# Designing a nanobody against the YcgR PilZ domain

The target is the PilZ domain of flagellar brake protein YcgR 1 from Dechloromonas aromatica: QRREFFRLESSSAHPILCRIAMEAPEGTLKTFEWNVADISGGGLSLNAPTSLINDCQRDALFKNSRLDIPGEGVLLVNLRVRKTSEFSAENGQHYLRVGCEFVELPGSRLAMIERYIA

The starting nanobody is: EVQLVESGGRLVRTGGSLRLSCAASGDISRIRALGWFRQAPGKEREVVAEIFVSSGRTWHADFVKGRFTISRDNAKNTVYLQMNSLKPEDTAVYYCAAEVRLSENESEYHWGQGTQVTVSS

The site consists mostly of strands. The binder's CDR3 pairs backbone to backbone with target L29, T31 and E33, while CDR2 covers hydrophobic target V74 and L76 and reaches the target arginines R19 and R66.

Numbering is sequential along each chain, and all mutations are in the binder. Every structure and outcome comes from comparing computer predictions, not from measurement.

## N105->R + S107->A + Y109->F

The original residues pair with the backbone of target E33, T31 and L29, respectively, and Y109 also hydrogen-bonds to target R66. Is this design predicted to bind better than the start?

Result: No, it is predicted comparable, and the start stays. R105 adds a salt bridge to target E33 and a hydrogen bond to N35. Salt bridges to target D68 and R109 disappear, perhaps offsetting that.

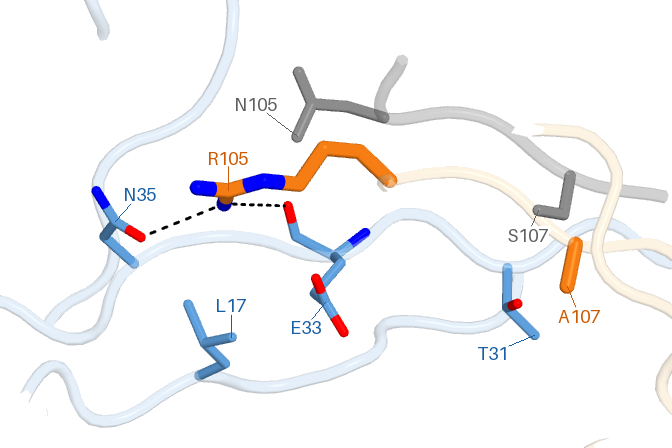
N105->R and S107->A, with old side chains gray and new ones orange, beside target T31, E33 and N35 in blue. In every panel, a dashed line is a polar contact in that particular model; the text goes by what most predictions agree on, which may be fewer bonds.

## E50->Y + F52->E + E106->L

E50 and E106 form salt bridges with target R66 and K30, and F52 rests against target R19 and V74. Which is predicted to bind more tightly, this design or the start?

Result: Neither, so the start stays. Y50 and L106 replace salt bridges with packing. E52 pairs with target R19 but sits near negative D68, so attraction and repulsion may cancel.

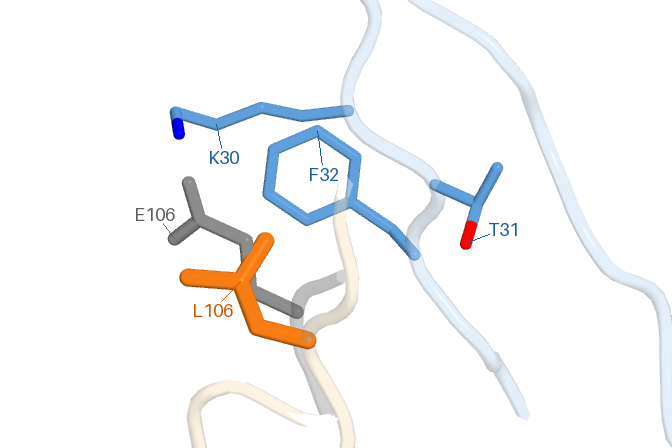
E106->L beside target K30, T31 and F32.

## N105->R + E106->V + S107->A

N105 and S107 hold the target strand, while E106 touches target K30 and F32. Does predicted binding go down?

Result: No, it goes up, making this the best design so far. R105 engages target E33 and N35, and V106 keeps only target F32. Valine favors strands and suits an aromatic neighbor, which may help, but its effect is not isolated.

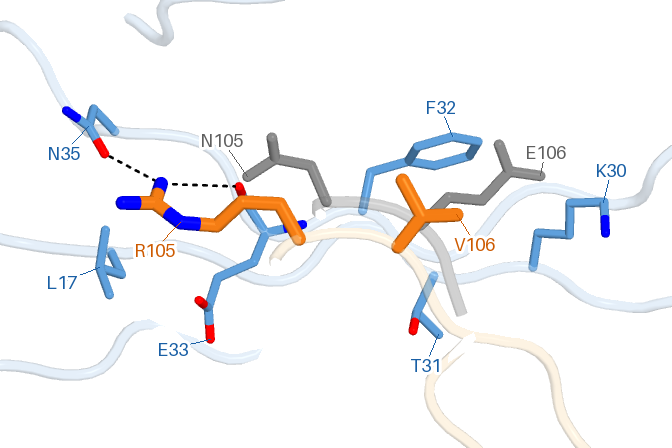
N105->R and E106->V beside target K30, F32, E33 and N35.

## R57->S + S103->R + Y109->F

R57 contacts target D68 and G73, S103 has no stable partner, and Y109 hydrogen-bonds to target R66. Is this a predicted upgrade?

Result: Yes, a large one, and all three mutations carry forward. S57 only grazes the target, R103 stays free, and F109 lies against target L29, T31 and R66. Binder W59 and H60 now reach target R109, so shortening residue 57 may let this region settle closer.

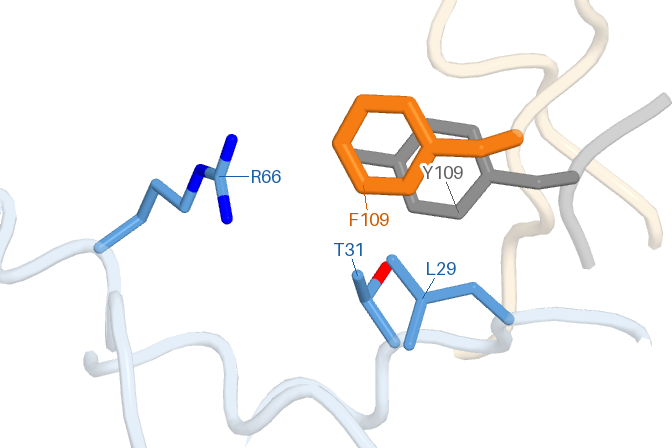
Y109->F beside target L29, T31 and R66.

## R32->Y + E99->L + V106->W

R32 forms a salt bridge with target E33, E99 holds target R19 and T31, and V106 touches target F32. Is this predicted to be the better binder?

Result: No, it is predicted far worse and is dropped. Its placement is too uncertain to read contacts from. Losing the negative charge beside target R19 is a plausible cause, though either new ring could contribute.

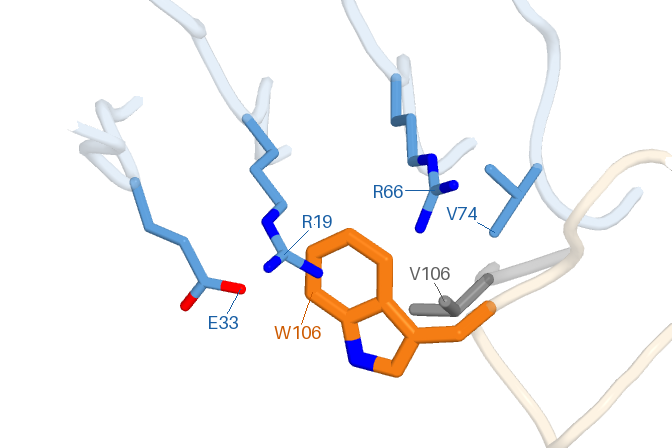
V106->W, with the old binder laid onto the new pose, and target R19, E33, R66 and V74.

## R32->Y + W59->Y + V106->L

R32 lies by target R19 and E33, W59 spans target L75, L76 and R109, and V106 meets target F32. Which has tighter predicted binding, this or the best design so far?

Result: They look equivalent, and nothing is kept. Y32 removes a like-charge pairing with target R19 and L106 adds target K30, but Y59 covers only target L76. These changes may balance.

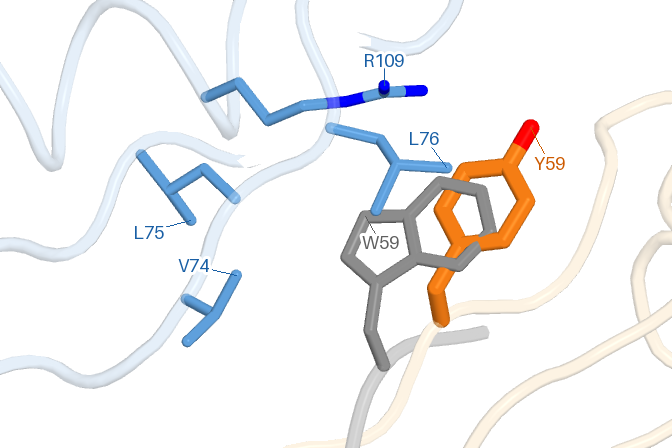
W59->Y beside target V74, L75, L76 and R109.

## R105->N + A107->S + F109->Y

R105, A107 and F109 line the target strand at E33, T31 and L29. Does restoring the starting residues lower predicted binding?

Result: No, it stays level, and the reversal is not adopted. The salt bridge from position 105 goes, but backbone pairing survives, suggesting that the earlier gains do not depend on these three side chains.

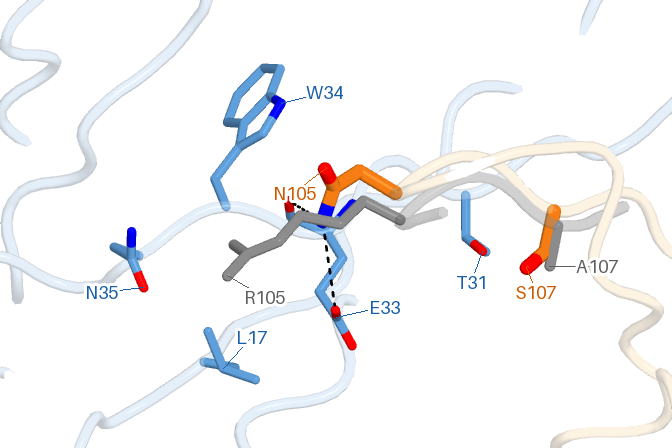
R105->N and A107->S beside target T31, E33 and N35.

## R32->L + A33->S + L34->M

R32 pairs with target E33 but crowds positive target R19. A33 and L34 make no lasting contact. Is an upgrade predicted?

Result: Yes, and this becomes the best design so far. L32 and S33 just brush target R19 and R66, and binder E99 now forms salt bridges with both. Relief of charge repulsion may contribute, although the Y32 design also removes that charge without a gain.

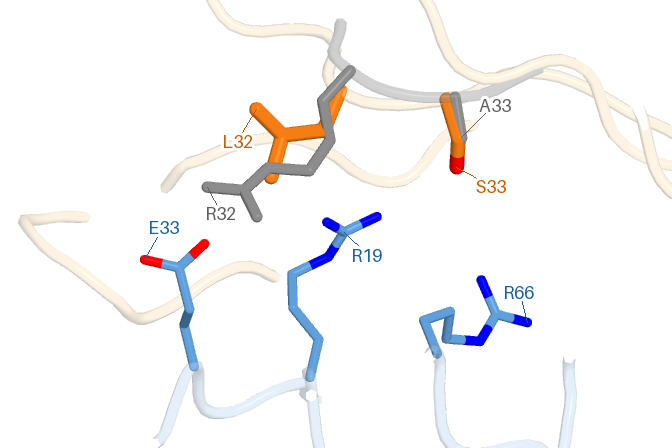
R32->L and A33->S beside target R19, E33 and R66.

## V53->S + S54->R + E104->P

None of the original residues touches the target consistently. Is this design predicted to bind better?

Result: No, it is predicted comparable and is set aside. R54 gains a salt bridge to target D68, possibly too exposed to water to count for much.

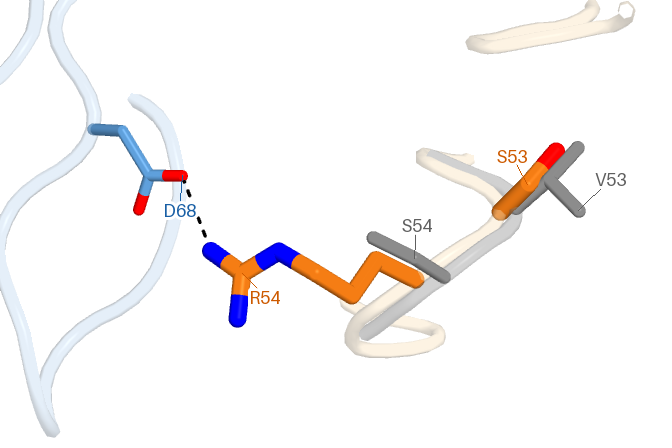
S54->R and V53->S beside target D68.

## L32->Q + E99->I + R105->K

L32 grazes target R19, E99 holds target R19, T31 and R66, and R105 engages target E33 and N35. Which is predicted to bind more tightly, this or the best design so far?

Result: The best design so far, by a wide margin, so it stays. The variant has no reliable placement. E99 again becomes hydrophobic, strengthening the inference that the target arginines need an acidic partner.

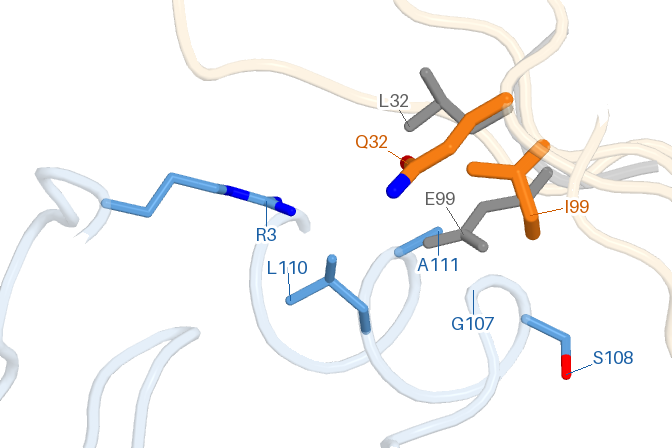
E99->I and L32->Q, with the old binder laid onto the new pose, and target R3, G107, S108 and L110.

## V53->S + S54->K + A107->G

Of the original residues, only A107 has a steady partner, target T31. Does predicted binding fall?

Result: No, it holds level, and nothing carries forward. G107 adds a hydrogen bond to target T31, while binder E99 loses its salt bridge to target R66, perhaps an even trade.

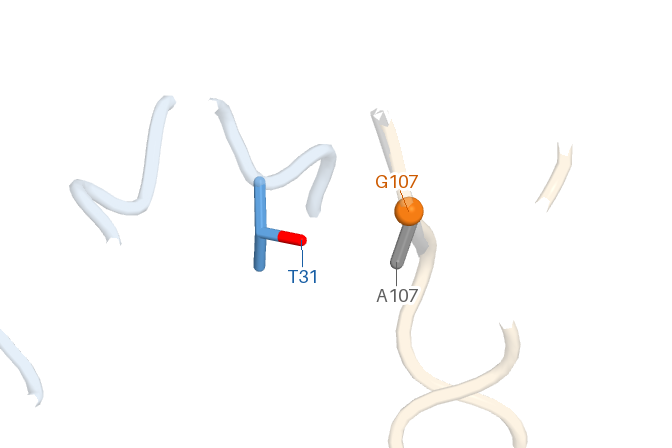
A107->G beside target T31.

## M34->T + F52->Y + A107->G

M34 has no regular contact, F52 covers target R66, V74 and L76, and A107 pairs with target T31. Is this an expected upgrade?

Result: No, more of a sidegrade, and it is not kept. Y52 retains only target V74, a loss that the extra hydrogen bond from G107 may offset.

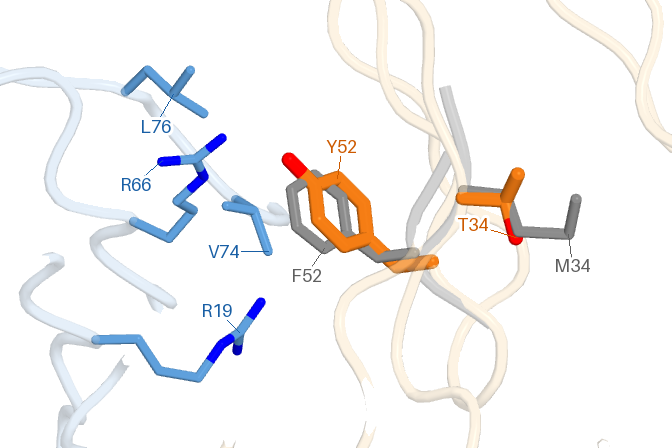
F52->Y and M34->T beside target R19, R66, V74 and L76.

## F52->Y + W59->Y + V106->Y

F52 and W59 share the patch from target V74 to L76, and V106 sits against target F32. Is this predicted to be the better binder?

Result: No, it is predicted similar and is left behind. Y52 hydrogen-bonds to target R19 and Y106 spans target K30 and F32, while Y59 covers less. Tyrosine apparently preserves enough packing.

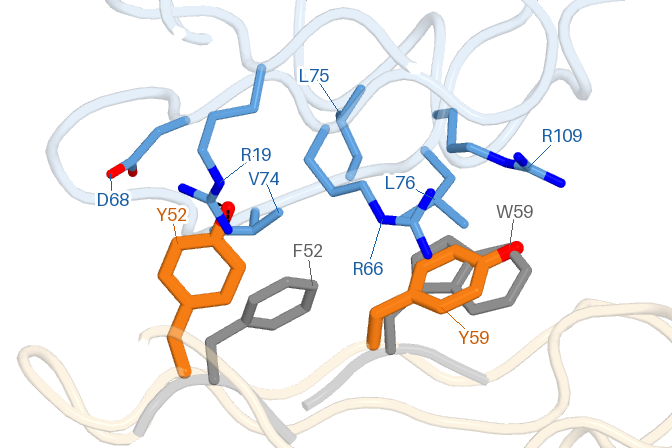
F52->Y and W59->Y beside target R19, V74, L76 and R109.

## V53->T + E104->P + A107->G

V53 and E104 lack stable contacts, and A107 pairs with target T31. Which binds more tightly in the prediction, this or the best design so far?

Result: Neither, so nothing changes. T53 and P104 find no partner, and the added hydrogen bond from G107 brings no evident benefit.

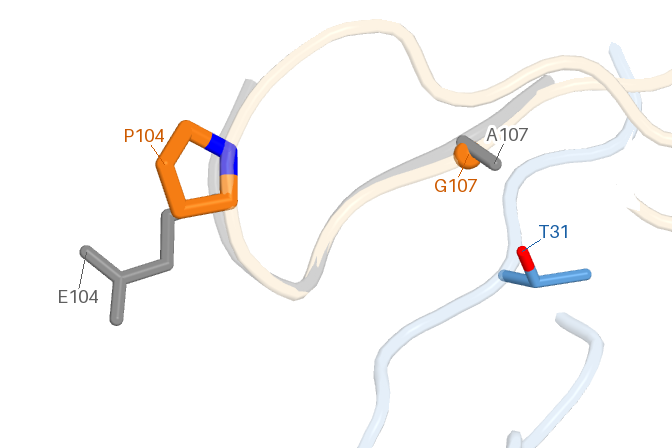
A107->G and E104->P with target T31.

## I28->T + V53->S + A107->G

I28 and V53 have no lasting hold on the target, unlike A107 at target T31. Does predicted binding drop?

Result: No, it stays level, and the design is not kept. Positions 28 and 53 remain unengaged and G107 preserves strand pairing, which probably explains the tolerance.

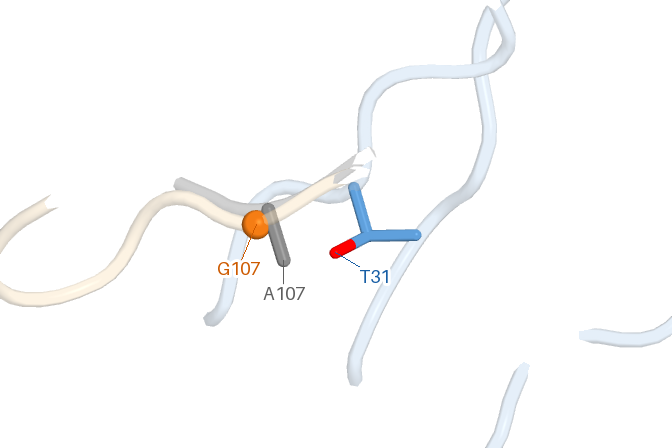
A107->G beside target T31.

## L102->E + R105->K + F109->D

L102 skims target K30, R105 holds target E33 and N35, and F109 lies across target L29, T31 and R66. Is this a predicted upgrade?

Result: No, a large downgrade, and it is discarded. No dependable placement emerges. Putting charged aspartate where a ring covers target L29 is a likely cause, though the other mutations may share the blame.

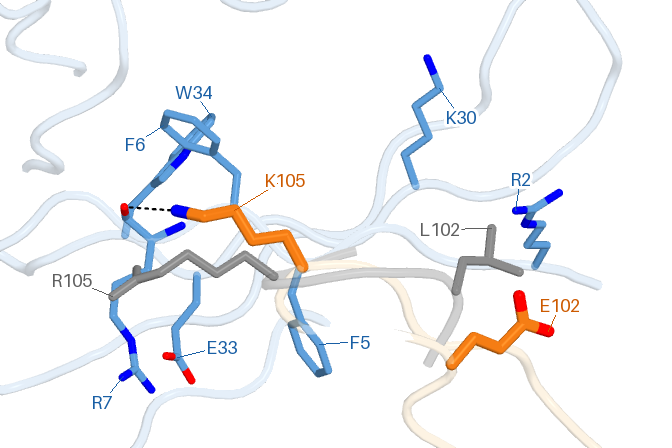
R105->K and L102->E, with the old binder laid onto the new pose, and target F5, R7, K30 and E33.

## What this target wants

The best design overall carries R32->L + A33->S + L34->M + R57->S + S103->R + N105->R + E106->V + S107->A + Y109->F and is predicted to bind far better than the start, with a confidently modelled interface.

Its sequence is: EVQLVESGGRLVRTGGSLRLSCAASGDISRILSMGWFRQAPGKEREVVAEIFVSSGSTWHADFVKGRFTISRDNAKNTVYLQMNSLKPEDTAVYYCAAEVRLRERVAEFHWGQGTQVTVSS

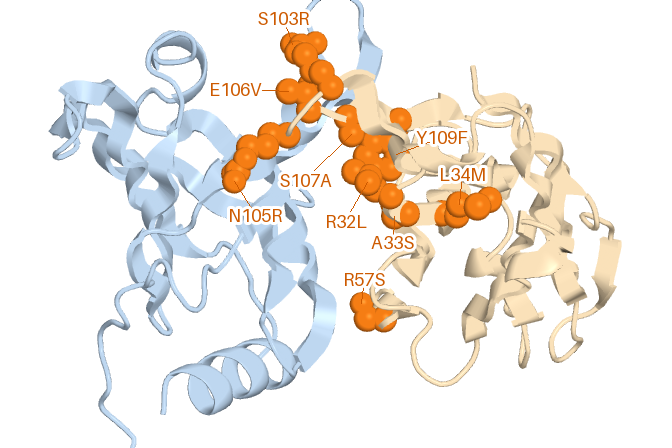
The final complex, target pale blue and binder pale orange, with side chains that differ from the start as orange spheres.

The predictions favor a CDR3 whose positions 105, 107 and 109 pair with the backbone of target E33, T31 and L29. Arginine or asparagine fits at 105, a hydrophobic residue at 106, a small one at 107 and an aromatic at 109.

They also favor glutamate at binder 99, between target R19 and R66, and aromatics at 52 and 59 over target V74 to L76. Binder E44, E50 and D62 supply further salt bridges to target K63, R66 and R109. Smaller, neutral replacements for binder R32 and R57 accompany gains, though no mutation is tested alone.

Extra contacts at binder 54 or 107 bring no predicted gain. The changes to avoid are a hydrophobic residue at 99 and aspartate at 109, since every large predicted loss includes one of them.